User: A lone tyrosine sits among acids on the face of a bacterial DUF2283 domain-containing protein, and a nanobody is modelled against that face. I have both starting sequences and want to work through the edits one at a time.
Target: MRITYDPEADALYIALRDVPAVDGIDIEEGVSVDIDKDGHIIGIEILDASERLTPEELVNVSYENLLLAATEVP
Starting nanobody: QVQLQESGGGLVQAGGSLRLSCKASGITSDIFSMTWYRQAPGKERELVALIMSGGASKTVDSVKGRFTISRDNVQNTVYLEMNNLKPEDTAVYYCNAKKLGTLAQYWGQGTQVTVSS

Structure prediction before any mutation:
Amino acid sequence: MRITYDPEADALYIALRDVPAVDGIDIEEGVSVDIDKDGHIIGIEILDASERLTPEELVNVSYENLLLAATEVP
Amino acid sequence: QVQLQESGGGLVQAGGSLRLSCKASGITSDIFSMTWYRQAPGKERELVALIMSGGASKTVDSVKGRFTISRDNVQNTVYLEMNNLKPEDTAVYYCNAKKLGTLAQYWGQGTQVTVSS
Repeated sequence: MRITYDPEADALYIALRDVPAVDGIDIEEGVSVDIDKDGHIIGIEILDASERLTPEELVNVSYENLLLAATEVP
Repeated sequence: QVQLQESGGGLVQAGGSLRLSCKASGITSDIFSMTWYRQAPGKERELVALIMSGGASKTVDSVKGRFTISRDNVQNTVYLEMNNLKPEDTAVYYCNAKKLGTLAQYWGQGTQVTVSS
């Protein structure tokens, strides 16, 4: 999974899979999902990202994987 | 490698229309956005319009309602339809492509748009 923010364009992209998009589906104004040739969602396109997220939210991402939490047994 | 080839510029009278094209070739599968920029003589390059690989698009306020960006994924081509052109739209228009993961950008050679009054 890869997250890319272009501050000049104010465009945020979340790549779920590293495969080509062939089309997109609009969810709301400025937000779309990318689909592959089989219709599976592979990414999320977010325009005007600074109007939706704070500056801290744009620069900080947390990924909490509960599989890793299961290995920390005292 | 990506190669971008712009076309469709020219001389037009104020109030007229042009359609710019940007054809992308080479390794294009990881392009996530394509953008039109413009640069008038003596000015800094400015973003005009952007389209994401899945179709989300926007234009800047100065051209909103007059310019429309679109794409044809089969032709790997992005279009900028420019209507109600004004002399202040006179500039060299550049196509730009941005790739995932590498921060790599690719630029076309530019196409001149001249709007006479």
Where does that tyrosine sit, and what surrounds it?

Reply: It is the target's Y13, on a strand. Around it lie nonpolar patches (A9, A11, A15, L47) and acids (D6, E8, D34, E45, D48). Everything said here about binding, structures and outcomes alike, is inferred by computation and not observed in an experiment.

In the starting model, the binder's F32 in CDR1, M52 in CDR2 and L100 in CDR3 all pack on Y13. K58 in CDR2 pairs with D48, and K98 in CDR3 pairs with D6. G54 in CDR2 links its backbone to that of G24 and also to E45. Each trial is compared with the best design so far, and an edit is carried forward only if its trial outperforms that design.

User: Trial 1 is K58F. What does K58 do before the edit?

Reply: This CDR2 lysine's side chain hydrogen-bonds to the backbone of the target's A9 and forms a salt bridge with D48. K58F underperforms in silico, so K58 stays. The model finds no reliable placement for the variant, so its new contacts can't be read. A likely reason is charge: phenylalanine cannot replace lysine's salt bridge to an acid.

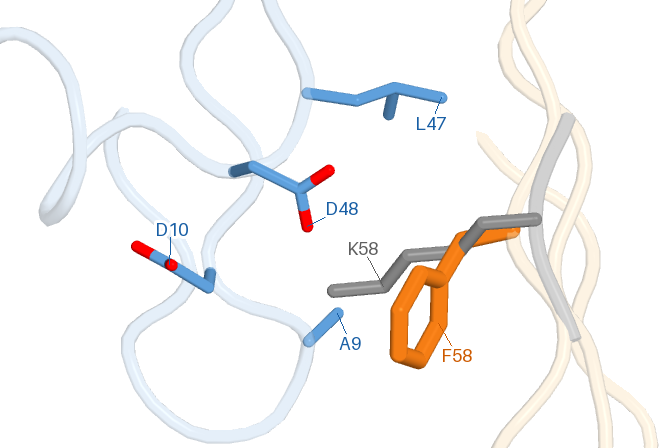
K58F near target residues A9, D10, L47 and D48, laid onto the earlier design's pose, with the old side chain gray, the new one orange and the target blue. In every panel, a dashed line is a polar contact in that particular model; some don't hold up in repeat predictions, and the text doesn't count them.

User: Trial 2 moves to CDR3 with A104L. Is A104 touching the target?

Reply: Not steadily. In silico, A104L performs about level with the best design so far, and A104 is kept. L104 makes no steady contact either, which fits the flat result: extra nonpolar bulk has little to act on if it meets no target surface.

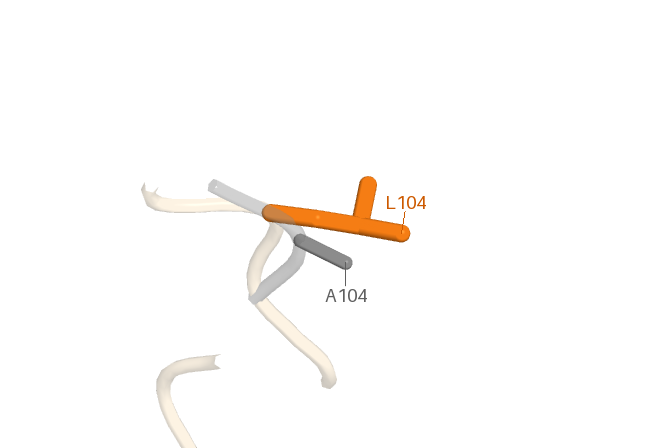
A104L in CDR3, with no target residue close enough to be drawn.

User: Trial 3 is A56L, back in CDR2. What would leucine be replacing?

Reply: A small side chain that packs on the target's E45 and L47, while the residue's backbone hydrogen-bonds to E45. A56L outperforms the starting design in silico and is carried forward. L56 keeps those contacts and adds packing on G30 and V31. Elsewhere, K58 now packs on L47 and L100 on A15. The probable gain is nonpolar coverage, since leucine is larger than alanine.

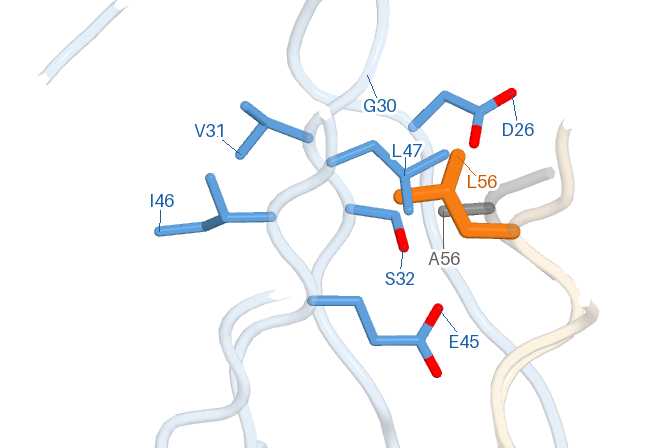
A56L beside target residues D26, G30, V31, S32, E45, I46 and L47.

User: Trial 4 is T28I in CDR1, tried on the design with L56. Does T28 have a partner?

Reply: No steady one. The edit neither outperforms nor underperforms in silico, so T28 remains. I28 also lacks a steady target contact, so swapping a polar side chain for a nonpolar one appears to matter little here.

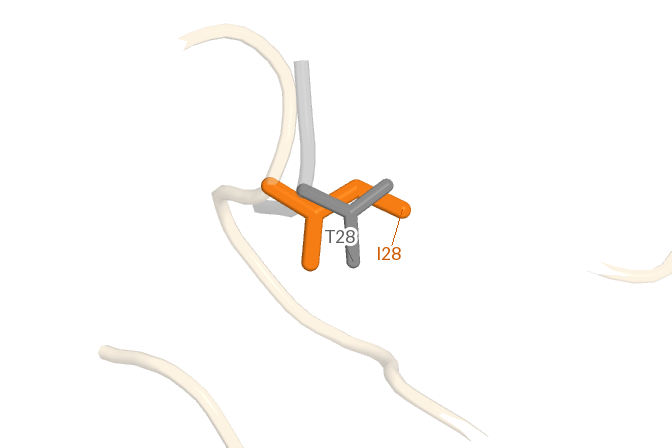
T28I in CDR1, with no target residue close enough to be drawn.

User: Trial 5 combines four edits: M52L/G55H/L56W/K98Y. What is at stake?

Reply: Three CDR2 positions and one in CDR3. M52 packs on A11, Y13, E45 and L47; G55 only grazes E45; L56 covers G30, V31, E45 and L47; K98 packs on D6 and pairs with its charge.

The set underperforms in silico, and none of it is kept. The whole pose shifts. L52 reaches S32, E45 and L47 but not Y13, H55 makes a backbone hydrogen bond to D26, and W56 moves to D26, E28, E29, G30 and V31. Y98 packs on Y13. F32 loses T4 and Y13, and Y37 loses its hydrogen bond to E8. Tyrosine cannot replace K98's salt bridge, which may contribute, but the trial can't assign blame among four edits.

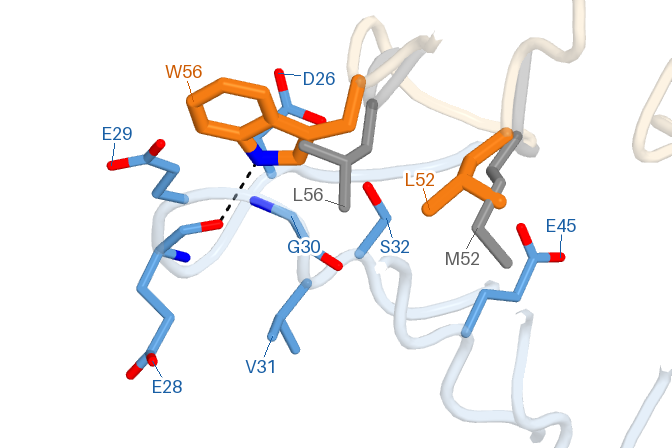
L56W and M52L near target residues D26, E28, E29, G30, V31, S32 and E45, with the old binder laid onto the new pose.

User: Trial 6 is D30P/L100V, one edit in CDR1 and one in CDR3. What do the old residues touch?

Reply: D30 has no steady contact, while L100 packs on Y13 and A15. The pair outperforms the best design so far in silico, so P30 and V100 are carried forward. P30 packs on the target's D18 and V19; V100 keeps Y13, gives up A15 and gains R2. Losing an acid near the target's own D18 is a plausible help, though the two edits' shares remain unknown.

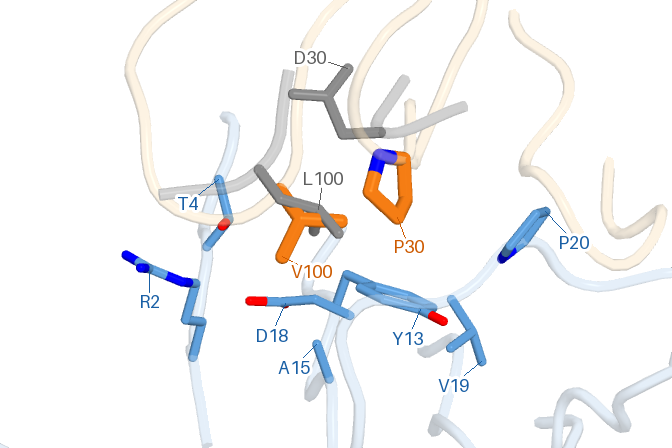
L100V and D30P near target residues R2, T4, Y13, A15, D18, V19 and P20.

User: Trial 7 is I31M/G101Y. Are either of those positions engaged?

Reply: I31 in CDR1 is not, at least not steadily. G101 in CDR3 makes a backbone hydrogen bond to T4. Together the edits underperform in silico, and both are dropped.

M31 still finds no steady partner. Y101 makes its backbone hydrogen bond to R2 instead and packs on R2, A15 and D18. F32 gains D6 and A11, but K58 loses its packing on A9 and V100 loses R2. Those changes run both ways, so the contacts don't explain the result clearly.

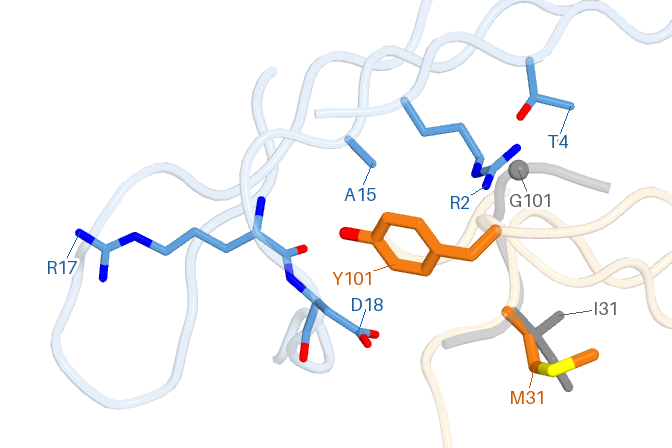
G101Y and I31M near target residues R2, T4, A15, R17 and D18.

User: Trial 8 puts in two prolines, S53P/V100P. What do S53 and V100 contribute?

Reply: S53 in CDR2 hydrogen-bonds to D34 and E45, including through its backbone to E45. V100 in CDR3 packs on R2 and Y13. The double edit underperforms in silico, leaving S53 and V100 in place.

P53 packs on Y13 without the former hydrogen bonds, and P100 has only marginal contact with R2, T4 and A15. M52 also loses A11 and L47. Proline lacks serine's hydroxyl, which may cost polar contacts at 53, but the loss at 100 is mixed in.

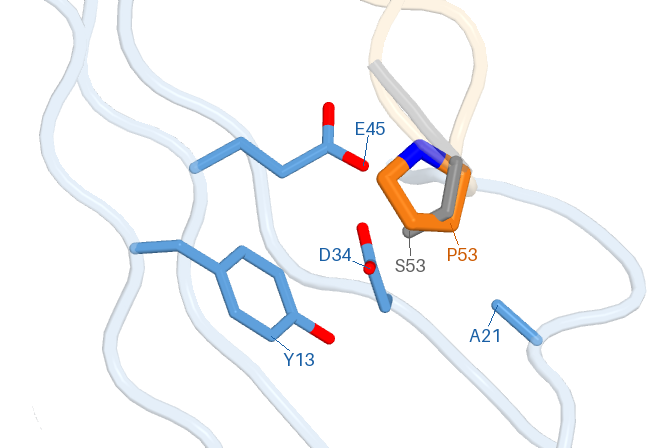
S53P near target residues Y13, A21, D34 and E45.

User: Trial 9 is L56Y/V100A. Which contacts do these put in play?

Reply: L56's packing on G30, V31, E45 and L47, with its backbone bond to E45, and V100's packing on R2 and Y13. The pair underperforms by a wide margin in silico, so L56 and V100 stay. No dependable pose emerges to show new contacts. Alanine offers less nonpolar surface than valine, a possible factor, but the effect of tyrosine at 56 can't be separated from it.

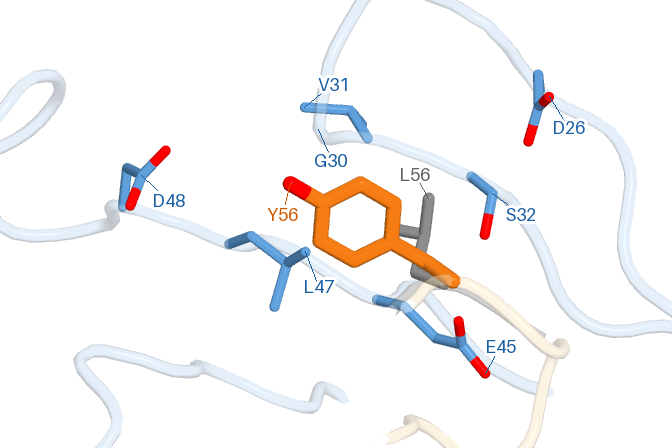
L56Y near target residues D26, G30, V31, S32, E45, L47 and D48, laid onto the earlier design's pose.

User: Trial 10 is G54A/L56G, both in CDR2. What does G54 do?

Reply: Its backbone hydrogen-bonds to the backbone of the target's G24 and also to E45. L56 provides the nonpolar cover just described. This pair, too, underperforms heavily in silico and is set aside. The prediction gives no trustworthy placement. Glycine has no side chain to replace leucine's packing, a likely part of the loss; the cost of A54 is unresolved in this trial.

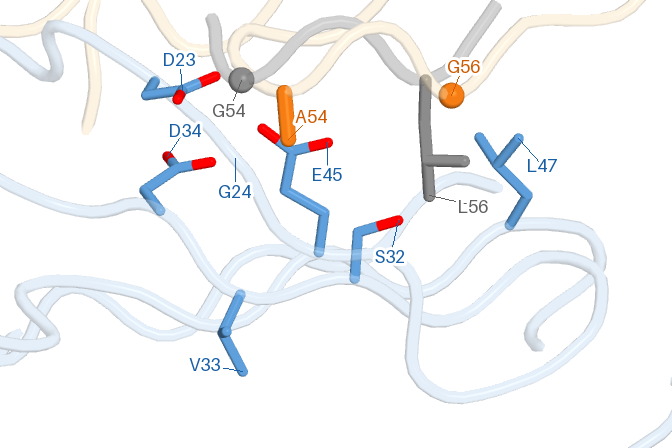
G54A and L56G near target residues D23, G24, S32, V33, D34, E45 and L47.

User: Trial 11 is K99L/V100P in CDR3. Is K99 as engaged as V100?

Reply: No. K99 only skims T4, while V100 packs on R2 and Y13. The combination underperforms in silico, and neither edit survives. L99 has no steady contact, and P100 is left with marginal contact to R2 and T4. F32 picks up D6 and A11, evidently without making up the difference. The lost packing on nonpolar and aromatic surface at 100 is a reasonable suspect, though K99L changes alongside it.

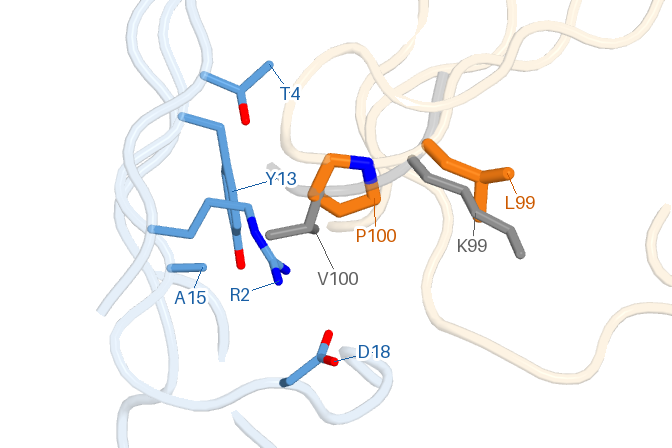
V100P and K99L near target residues R2, T4, Y13, A15 and D18.

User: Trial 12 is F32A/L56F/S57T/G101K. What does the best design so far have at those places?

Reply: F32 packs on T4 and Y13; L56 covers G30, V31, E45 and L47 and has its backbone bond to E45. S57 lightly meets L47, and G101's backbone bonds to T4. The four edits underperform by a large margin in silico, and all are rejected. The new interface can't be placed with confidence. Removing the aromatic ring of F32 could weaken contact with Y13, but four simultaneous edits leave that unproven.

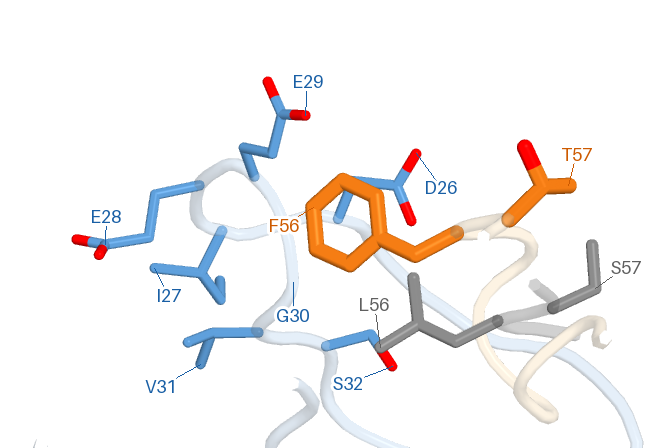
L56F and S57T near target residues D26, I27, E28, E29, G30, V31 and S32.

User: Trial 13 is L56G alone. Does that separate the side chain from the backbone?

Reply: It does so neatly. L56 has both side-chain packing and a backbone hydrogen bond to E45. The edit underperforms in silico, so leucine stays. G56 keeps the backbone bond but loses packing on G30, V31, E45 and L47, pointing to leucine's nonpolar side chain as the valuable part. The drop is smaller than for G54A/L56G on the same design, which suggests that A54 adds a cost of its own.

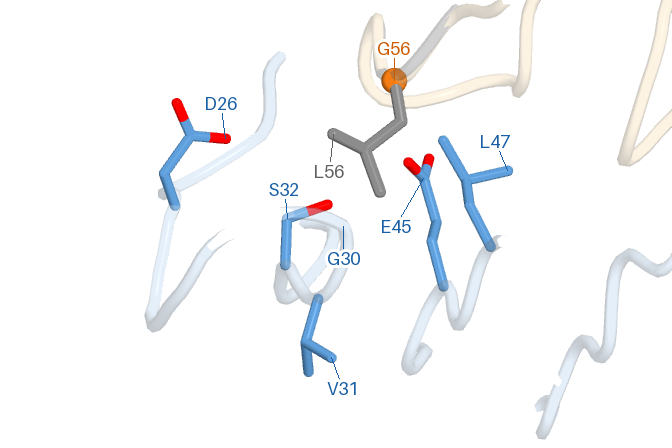
L56G near target residues D26, G30, V31, S32, E45 and L47.

User: Trial 14 is T28I/I31M/S53P/G101Y. All four have appeared before; what are they replacing now?

Reply: T28 and I31 have no steady contacts. S53 hydrogen-bonds to D34 and E45, and G101's backbone bonds to T4. As a set, the edits outperform the best design so far in silico, and all four are carried forward.

M31 now packs on Y13, P20 and A21, and Y101 on R2, A15 and D18. P53 keeps only light contact with D34 and E45, while I28 stays unengaged. V100 gains a backbone bond to T4 and L103 packs on T4, whereas P30 loses D18 and V19, and F32 loses T4. The larger side chains at 31 and 101 may supply useful surface, but I31M/G101Y underperforms without the other two edits, so the benefit belongs to the combination.

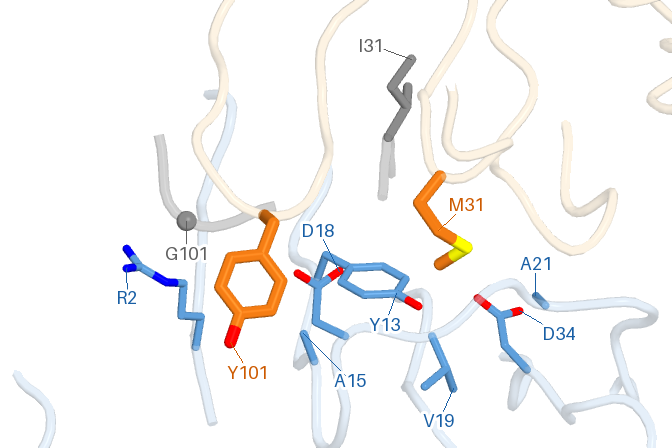
G101Y and I31M near target residues R2, Y13, A15, D18, V19, A21 and D34.

User: Trial 15 is M52K/K58D. What do those CDR2 residues hold?

Reply: M52 packs on E45 and L47. K58 packs on L47, hydrogen-bonds through its side chain to A9's backbone and pairs with D48. The edits underperform severely in silico, so both originals remain. No reliable pose is available for the variant. Aspartate at 58 would put a negative charge where lysine meets D48, a probable source of repulsion, but M52K may also contribute.

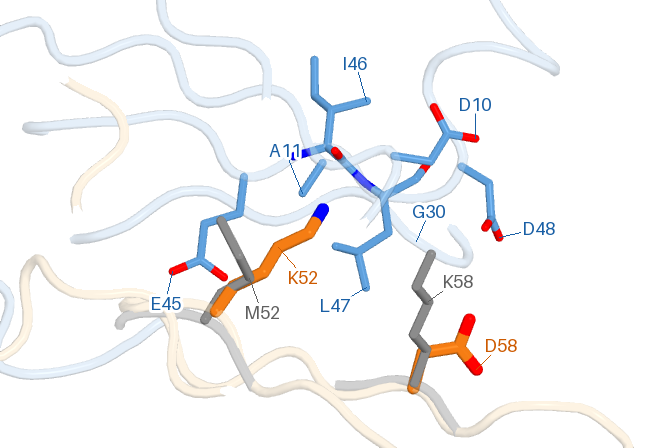
M52K and K58D near target residues D10, A11, G30, E45, I46, L47 and D48, laid onto the earlier design's pose.

User: Trial 16 is G55F/A104E, in CDR2 and CDR3. Do the old residues do much?

Reply: G55 has slight contact with E45, and A104 has none that is steady. The pair outperforms the best design so far in silico, so F55 and E104 are carried forward. F55 packs on D23, while E104 remains without a steady partner. L56 adds S32, and K98 gains a salt bridge with E8. Phenylalanine's added surface is a likely contributor, although E104 has not been tested separately.

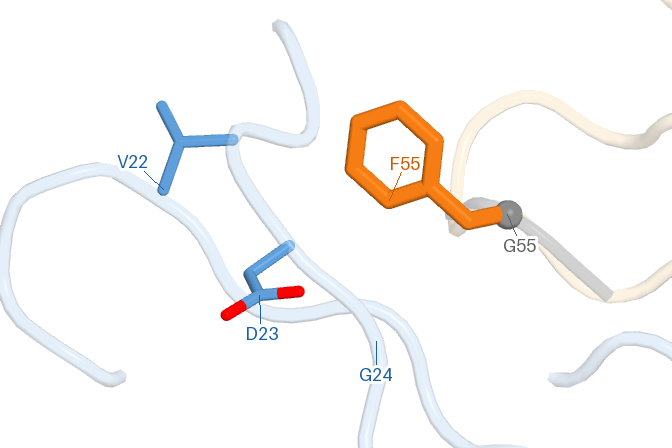
G55F near target residues V22, D23 and G24.

User: Trial 17 is M31I/P53S/V100L/Y101G. What do the current residues touch?

Reply: M31 packs on P20 and A21, and P53 lightly meets A21, D34 and E45. V100 packs on Y13 and its backbone bonds to T4; Y101 packs on R2 and A15 and its backbone bonds to R2. The set underperforms by a wide margin in silico, and none is retained.

I31 loses steady contact, S53 hydrogen-bonds to D34, L100 still packs on Y13, and G101 has only faint contact with R2 and T4. F32 gains T4, D6 and A11, but the salt bridges from R45 and K98 to E8 disappear, as does G54's link to G24. Glycine's missing side chain may explain some of the loss at 101, not the whole result.

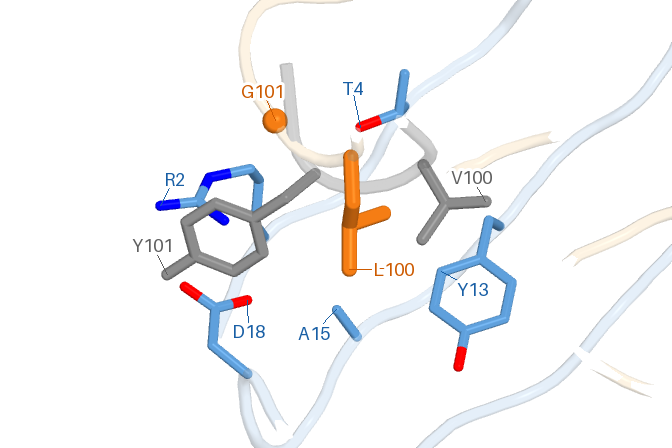
Y101G and V100L near target residues R2, T4, Y13, A15 and D18.

User: Trial 18 is P30F/L50F/M52K/Y101W. Which parts of the interface does it alter?

Reply: P30 packs on P20, L50 on A9, and M52 on Y13, E45 and L47. Y101 packs on R2 and A15 and adds its backbone bond to R2. The group underperforms in silico by a large margin and is discarded. Its contacts can't be resolved reliably. Charged lysine is probably a poorer match than methionine for Y13 and L47, but the larger aromatics change at the same time.

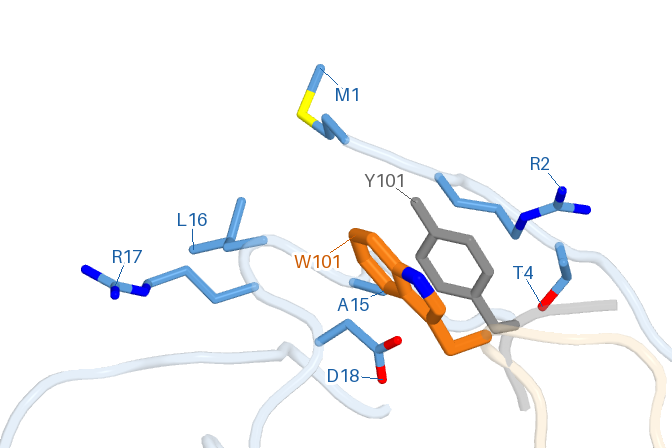
Y101W near target residues M1, R2, T4, A15, L16, R17 and D18.

User: Which design stands at the end?

Reply: The one from trial 16, carrying T28I/D30P/I31M/S53P/G55F/A56L/L100V/G101Y/A104E. It outperforms the starting design by a large margin in silico, with a confidently predicted interface.
Final nanobody: QVQLQESGGGLVQAGGSLRLSCKASGIISPMFSMTWYRQAPGKERELVALIMPGFLSKTVDSVKGRFTISRDNVQNTVYLEMNNLKPEDTAVYYCNAKKVYTLEQYWGQGTQVTVSS

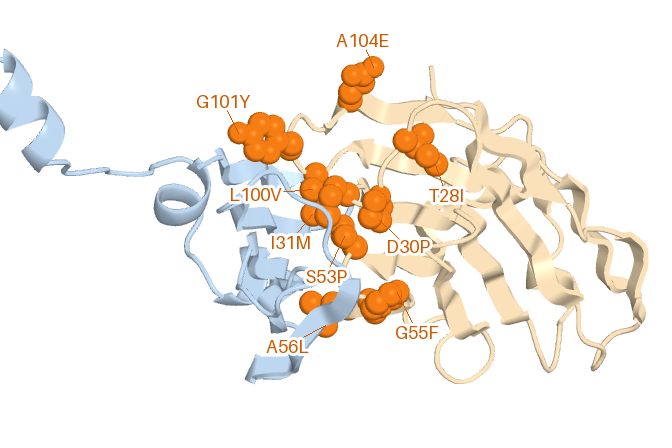
The whole final complex, with the target pale blue, the binder pale orange and the side chains that differ from the start shown as orange spheres.

User: So what does this target want from a binder?

Reply: The predictions favor positive charge facing its acids and nonpolar side chains over the patches between them. At 58, keep lysine for D48 and A9: both the phenylalanine and the aspartate trials underperform, although the latter also changes M52. At 98, lysine suits D6 and E8; its only replacement, tyrosine, comes in a mixed set, so that lesson is less certain.

At 56, leucine has the clearest support. It outperforms alanine, and glycine alone underperforms. Tyrosine, tryptophan and phenylalanine appear only in underperforming combinations, so avoiding them is a caution rather than a proven rule. At 52, methionine suits Y13, E45 and L47; the lysine and leucine trials underperform, but always with other edits. G54 is best left as glycine, to protect its backbone links to G24 and E45.

In CDR3, valine at 100 is a sound choice for Y13, with proline and alanine disfavored in company. Tyrosine at 101 can cover R2 and A15, but its value depends on its neighbors, as does that of methionine at 31 against P20 and A21. P53 likewise works in one combination and not in another. P30 and F55 both belong to improving pairs, so they are promising without being individually proven.

Finally, spend little effort on 28 or 104 for direct contact: neither touches the target steadily in any resolved model. Above all, avoid placing acids opposite D48 or stripping away the nonpolar cover at 56.